Designing a minibinder against a Clostridium transposase InsH N-terminal domain-containing protein

Target sequence: MNYICGDDREQIRVESIEDYVEKDNEIRVIDKIVDYMNLKSMGFITGNNEAVGRPKFDPKDLLKLYIYGYFNGIRSSRKLSKQCVINKEVIWLTKGLQPKYRVIADFRKNHVEYLEKVFKCFVSYCIELGLYGKELIVVDGTKLEASASKRKHYSRNKL

Starting binder, 65 residues: EKLTLDDIAQMIIALFGAEDAAEESGDKELYKKVDKLFDKFLEALSKAKTKEELVESMEKIVKSA

Structure prediction before any mutation:
């Protein structure tokens, strides 16, 4: 009897963070939407003038984390922080950043208005495009369109 | 008065805070309630085809909570 075998745990593997998600992974849509958002035009202050001598996480990375959590049922700051360590999709999204749960929670508490504007923009964007996820995969992903709506346009060669 | 998209966004962010508070307090009933409300919001967004549908769904959820 032959079983499918895993590798030796000591075997060295070479991979990049880019390899963590497939080209059609829906997380690439979240990444692009947040990068597309003009945070300054929404009233955010990017390049925060209050941060003197204190390194900070980029607001975009923490925003992506909250949006990911919303759609994936990962809602507490402790669980979000853990995902940054164990979840390849989240590691890809945050470029390997590992914020502690207190940093994530404090970002929300201190930036409530920014988060509200981002979520409003995201909700509006989904609605304006006609359907959630349908037109958001304009560049490279048909997987989100496939999971959010029926793909009958091409398979409906009716005769 | 009718809910706006601003109200909906505010409620979503408040639910993230409520999730943290419920987890910190160890209140299992609050945690379940917050989680269930989150699930309803996500379902409403995924089903809504118009702004009006989303608002109607959210208003029903809020009134029943």
């Amino acid at each position: 009897m032959n079983y499918i075998c895993g590798d030796d745990r000591e075997q060295i593997r070479v991979e990049s963070i880019e390899d963590y998600v497939e080209k059609d992974n829906e997380i690439r849509v979240i990444d692009k939407i947040v990068d597309y958002m003009n945070l300054k035009s929404m009233g955010f202050i990017t390049g925060n003038n209050e941060a003197v001598g204190r390194p900070k996480f980029d607001p975009k990375d923490l925003l992506k984390l909250y949006i990911y959590g919303y759609f994936n049922g990962i809602r507490s700051s402790r669980k979000l922080s853990k995902q940054c360590v164990i979840n390849k999709e989240v590691i890809w999204l945050t470029k390997g950043l590992q914020p502690k749960y207190r940093v994530i929670a404090d970002f929300r508490k201190n930036h409530v208005e920014y988060l509200e504007k981002v979520f409003k923009c995201f909700v509006s964007y989904c609605i304006e495009l006609g359907l959630y996820g349908k037109e958001l995969i304009v560049v490279d992903g048909t997987k989100l369109e496939a999971s959010a709506s029926k793909r009958k346009h091409y398979s409906r060669n009716k005769l | 008065e009718k809910l706006t998209l601003d109200d909906i966004a505010q409620m979503i962010i408040a639910l993230f805070g409520a999730e943290d508070a419920a987890e910190e307090s160890g209140d299992k009933e609050l945690y379940k309630k917050v989680d269930k409300l989150f699930d309803k919001f996500l379902e409403a967004l995924s089903k809504a085809k118009t702004k009006e549908e989303l608002v109607e769904s959210m208003e029903k959820i809020v009134k029943s909570a």

The site on the target combines a hydrophobic patch (Tyr66, Tyr70, Phe71, Leu115, Phe119, Val123, Ile127) with polar borders: Arg75 through Lys79, Arg108, Glu116 and Lys120. The binder's first two helices make most of the contacts, and its third reaches the target's Ile127. Every structure and outcome here is computed, not measured. Each mutant is made from the running best and compared with it.

Mutant 1. Binder Lys51, at the start of helix 3, only grazes the target's Ile127. Does K51E strengthen the binder's hold? Prediction: yes, it strengthens binding, and this becomes the running best. Glu51 is just as peripheral, and binder Glu19 loses touch with the target's Ser76, so contacts do not explain the gain. Perhaps it helps to remove a positive charge from a helix's amino end, where such charges are generally unfavorable.

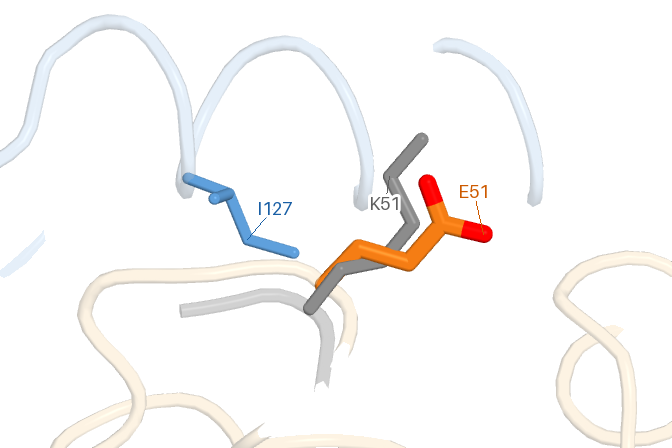
K51E near the target's Ile127, with the old side chain gray, the new one orange and target residues blue. These views use one predicted model apiece and draw its polar contacts as dashes; the text counts only contacts that most of the models share.

Mutant 2. Binder Lys49, in the loop before helix 3, has only a glancing contact with the target's Ile127. Should K49P go into affinity maturation? Prediction: optional; binding seems unaffected. Pro49 stays at the margin, although the pose shifts and binder Leu54 comes away from that isoleucine. The running best keeps lysine.

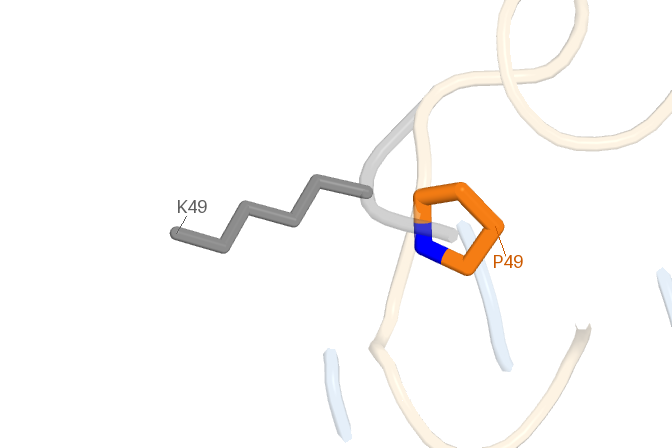
K49P, with no target residue close enough to be drawn.

Mutant 3. Binder Ala9, in helix 1, sits against the target's Glu116, Phe119 and Lys120. What is the expected effect of A9Q? Prediction: it is expected to diminish binding greatly, and it is discarded. No reliable bound arrangement emerges. Alanine probably lets the two helices approach closely, leaving little room for a longer, polar side chain.

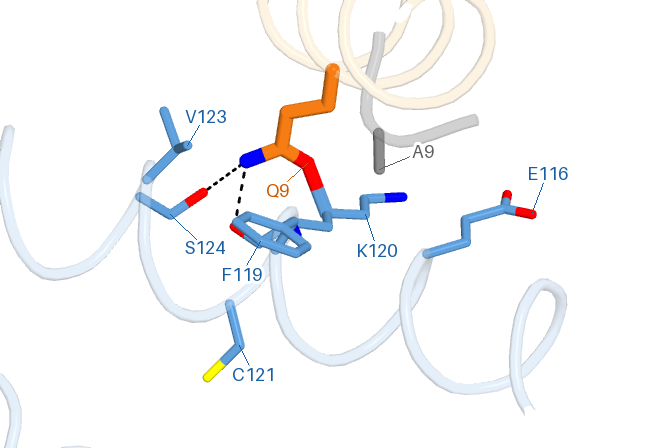
A9Q beside the target's Glu116, Phe119 and Lys120.

Mutant 4. Binder Leu42, in helix 2, rests on the target's Tyr70 and Phe71. Does L42V raise, lower or preserve binding? Prediction: it raises it, and valine joins the running best. Val42 keeps the tyrosine contact, but both it and binder Leu45 lose the phenylalanine. Lost contacts hardly explain a gain, though a shorter hydrophobic side chain may settle more comfortably here.

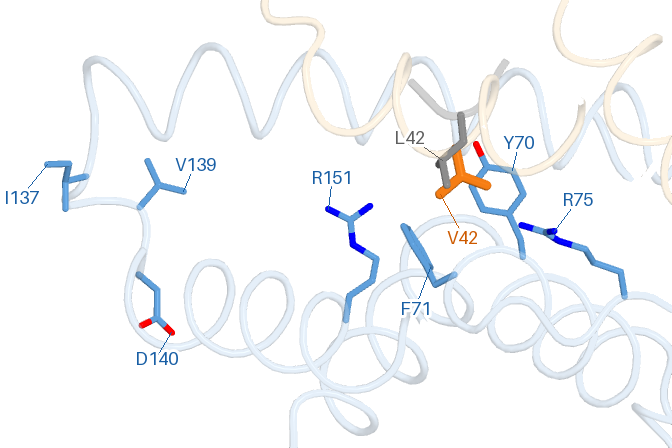
L42V with the target's Tyr70, Phe71 and Arg75 among the residues drawn.

Mutant 5. Binder Gln10 touches the target's Glu116, while binder Phe38 lies against the target's Tyr70 and Arg75. Is Q10K+F38M enhancing, neutral or detrimental? Prediction: enhancing, and both substitutions are carried forward. Lys10 and Met38 keep the same partners. Binder Val42 and Leu45 regain the target's Phe71, while binder Ala9 loses the target's Phe119 and Leu45 loses the target's Tyr70. Lysine may complement the nearby glutamate, and flexible methionine may ease packing, but neither can be credited alone.

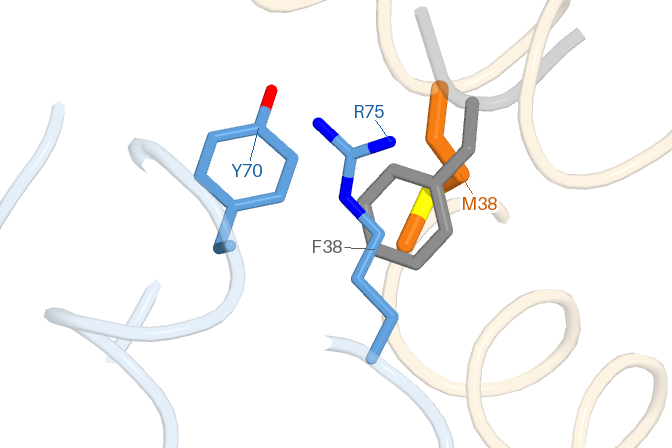
F38M against the target's Tyr70 and Arg75.

Mutant 6. Binder Lys10 contacts the target's Glu116. Binder Asp20 hydrogen-bonds to the side chain and backbone of the target's Ser77 and forms a salt bridge with its Arg108. Does K10S+D20S tighten the binder's grip? Prediction: no, binding gets much weaker, and the pair is dropped. The complex can no longer be modelled with confidence. Losing the aspartate's polar network is a plausible cause, since serine is shorter and uncharged, but the two substitutions are not tested separately.

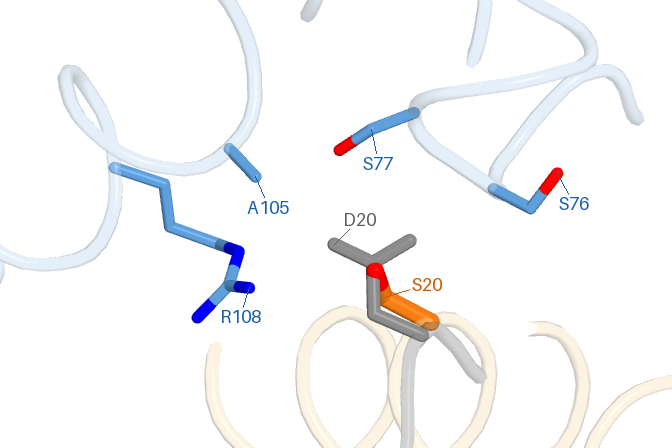
D20S laid onto the earlier design's pose, near the target's Ser76, Ser77, Ala105 and Arg108.

Mutant 7. Binder Val42 now touches both Tyr70 and Phe71 of the target. Should V42L be taken forward? Prediction: no; it seems to undermine binding severely, so valine stays. Leu42 reaches the same two rings, so the contacts offer no explanation. The direction agrees with mutant 4, suggesting that valine's compact shape fits better, even with methionine now at binder position 38.

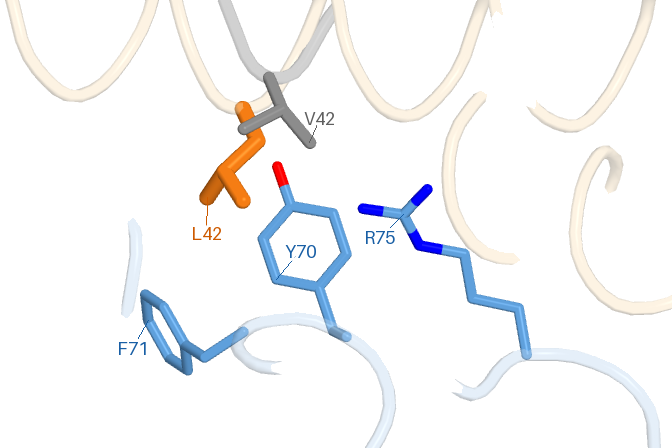
V42L beside the target's Tyr70, Phe71 and Arg75.

Mutant 8. Start again from binder Val42 on the target's Tyr70 and Phe71. What should we expect of V42K? Prediction: it is expected to diminish binding, and it is not kept. Lys42 touches both rings, makes a backbone hydrogen bond to the tyrosine and bonds to the phenylalanine's backbone, while binder Ala9 regains the target's Phe119. Those additions may not repay the cost of placing a long, charged side chain against aromatic rings. New hydrogen bonds need not mean a better design.

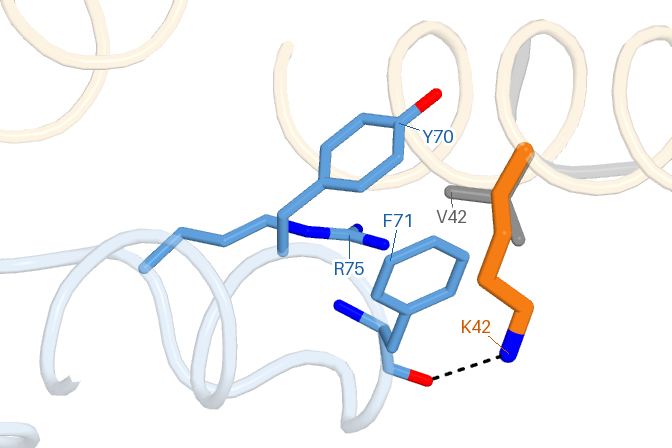
V42K beside the target's Tyr70, Phe71 and Arg75.

Mutant 9. In the running best, binder Ala9 nestles against the target's Glu116 and Lys120. Will A9D raise, lower or preserve binding? Prediction: it lowers it sharply, and alanine is retained. As with glutamine, no dependable pose is found. Both replacements are larger and more polar than alanine, which points to a tight space; aspartate may also be repelled by the target's glutamate.

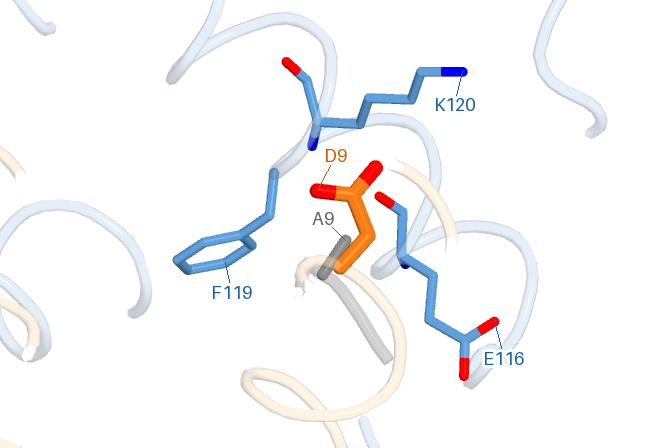
A9D laid onto the earlier design's pose, beside the target's Glu116, Phe119 and Lys120.

Mutant 10. Binder Leu54, in helix 3, leans on the target's Ile127. How would you classify L54Y: enhancing, neutral or detrimental? Prediction: enhancing, making this the running best. Tyr54 keeps that contact and also reaches the target's Val123. Its broad ring probably covers more of this end of the hydrophobic patch.

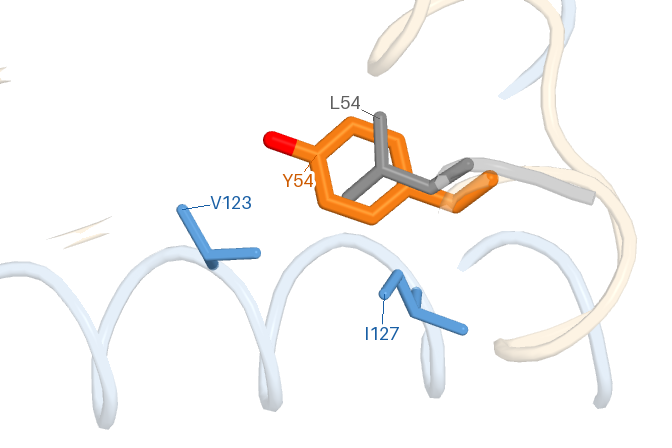
L54Y against the target's Val123 and Ile127.

Mutant 11. Binder Leu45, in helix 2, now meets the target's Phe71, Val123, Cys126 and Ile127. Does L45M strengthen binding? Prediction: no, binding stays roughly where it was, and leucine remains. Met45 gives up the isoleucine but holds the other partners. A hydrophobic side chain of similar size seems to serve about equally well.

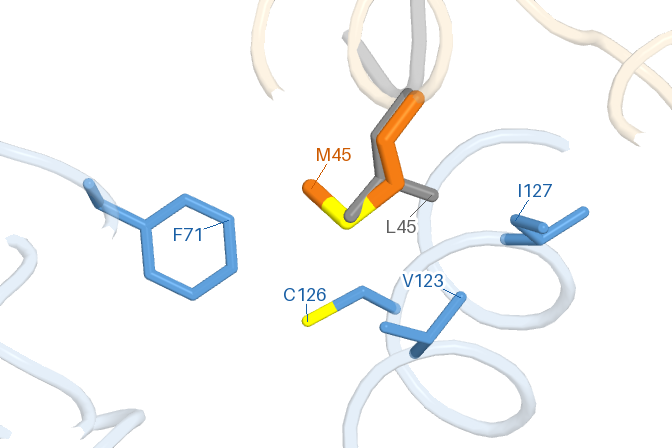
L45M among the target's Phe71, Val123, Cys126 and Ile127.

Mutant 12. Binder Glu19, in helix 1, lies along the target's Arg75. Does E19Y deserve a place in affinity maturation? Prediction: optional; binding seems unaffected, and it is left out. Tyr19 hydrogen-bonds to that arginine and also touches the target's Ser76. Meanwhile binder Glu23 gains packing against that serine but loses it against the target's Arg78, and binder Asp35 loses its backbone hydrogen bond to the target's Arg75. The gains and losses may simply cancel.

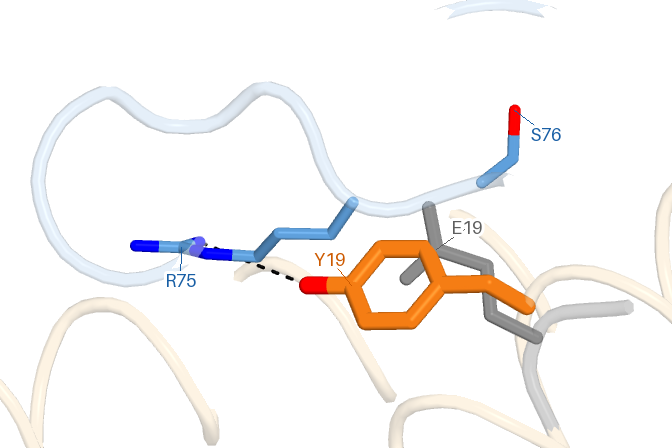
E19Y beside the target's Arg75 and Ser76.

Mutant 13. Binder Tyr31, in helix 2, hydrogen-bonds to the target's Lys79. In short, what is the expected effect of Y31F? Prediction: it is expected to have no appreciable effect, so tyrosine stays. Without the hydroxyl, Phe31 instead rests against the target's Ser76 and Lys79. Either that packing compensates, or the hydrogen bond contributes little.

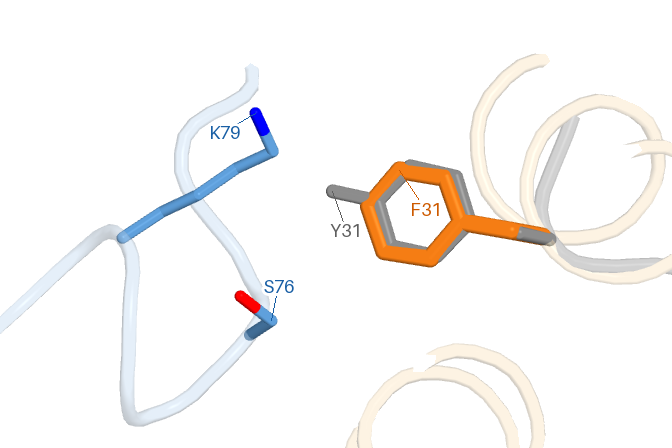
Y31F near the target's Ser76 and Lys79.

Mutant 14. Binder Glu23, in helix 1, hydrogen-bonds to the target's Ser76 and brushes its Arg78. Is binding raised, lowered or preserved by E23S? Prediction: it is preserved, and the running best is unchanged. The shorter Ser23 scarcely reaches either residue. Water may readily replace the glutamate's contacts at this polar edge.

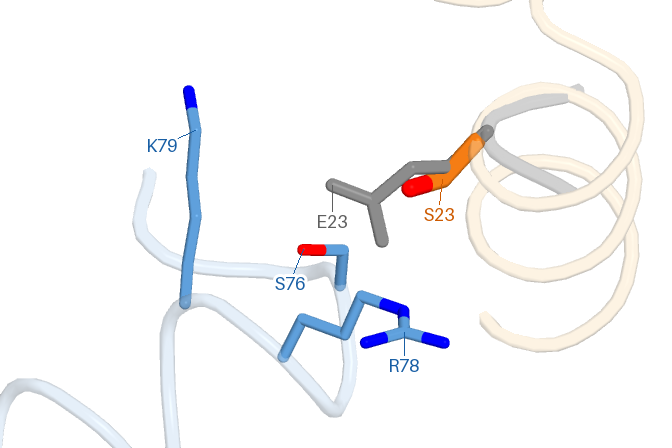
E23S near the target's Ser76, Arg78 and Lys79.

Mutant 15. Binder Glu51 makes only marginal contact with the target's Ile127. Is E51A enhancing, neutral or detrimental? Prediction: neutral, and glutamate is kept. Ala51 is similarly remote. Since alanine does about as well, the predicted gain in mutant 1 probably owes more to removing lysine than to adding a negative charge.

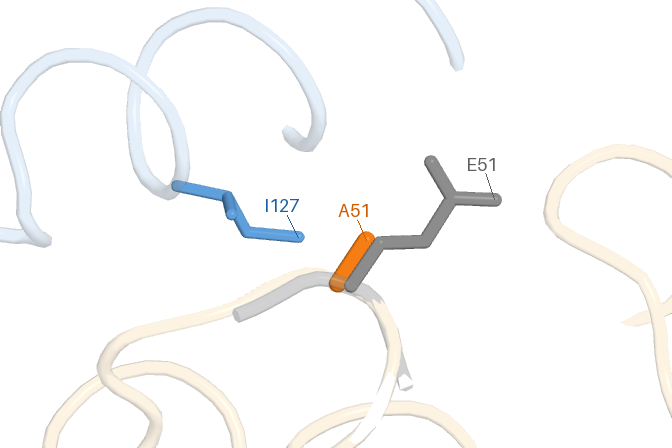
E51A near the target's Ile127.

Mutant 16. Binder Thr50, the loop residue just before helix 3, hardly touches the target's Ile127. Does T50Q strengthen the binder's hold? Prediction: no, binding gets far weaker, and threonine stays. Gln50 remains peripheral and binder Ala9 picks up the target's Phe119, so the contacts do not account for the loss. Threonine often caps the start of a helix, which glutamine does poorly, so the damage may lie within the binder's own fold.

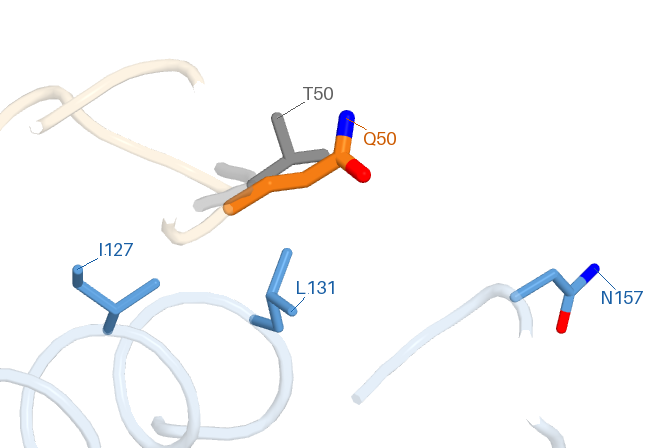
T50Q with the target's Ile127, Leu131 and Asn157.

The best design overall is mutant 10, which carries Q10K+F38M+L42V+K51E+L54Y. It is predicted to bind far better than the starting binder, with a confidently modelled interface.

Final binder: EKLTLDDIAKMIIALFGAEDAAEESGDKELYKKVDKLMDKFVEALSKAKTEEEYVESMEKIVKSA

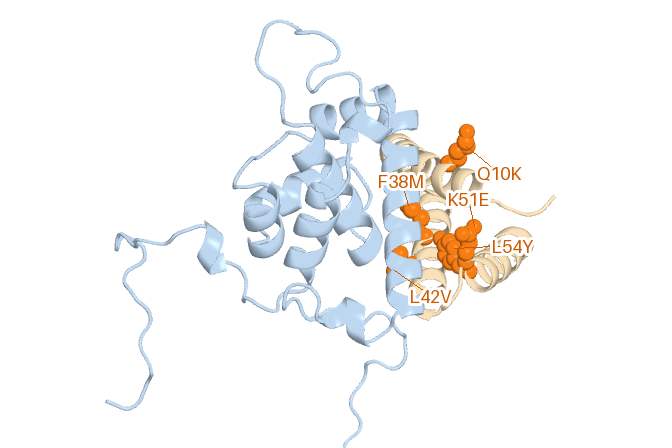
The whole final complex, with the target pale blue, the binder pale orange and the side chains that differ from the start as orange spheres.

What, then, does this target want from a binder? The predictions favor well-fitted nonpolar side chains over its hydrophobic patch: compact valine at binder position 42, leucine or methionine at 45, and tyrosine at 54. Binder Ile12, Ile13 and Phe16 cover the area around the target's Tyr70 and Phe119, though they are never varied. Lys10 and Met38 are favored as a pair.

Along the polar border, the modelled interface uses acidic binder residues: Asp20 at the target's Ser77 and Arg108, Asp35 and Asp39 at its Arg75, Glu24 at its Arg78, and Asp6 at its Lys120. None is changed on its own, but keeping Asp20 looks prudent. Binder positions 19, 23, 31 and 49 tolerate the substitutions tried.

Finally, the predictions favor alanine at binder position 9 and threonine at 50. They argue against larger polar side chains at 9, leucine or lysine at 42, glutamine at 50, lysine at 51, and serines at 10 and 20 together.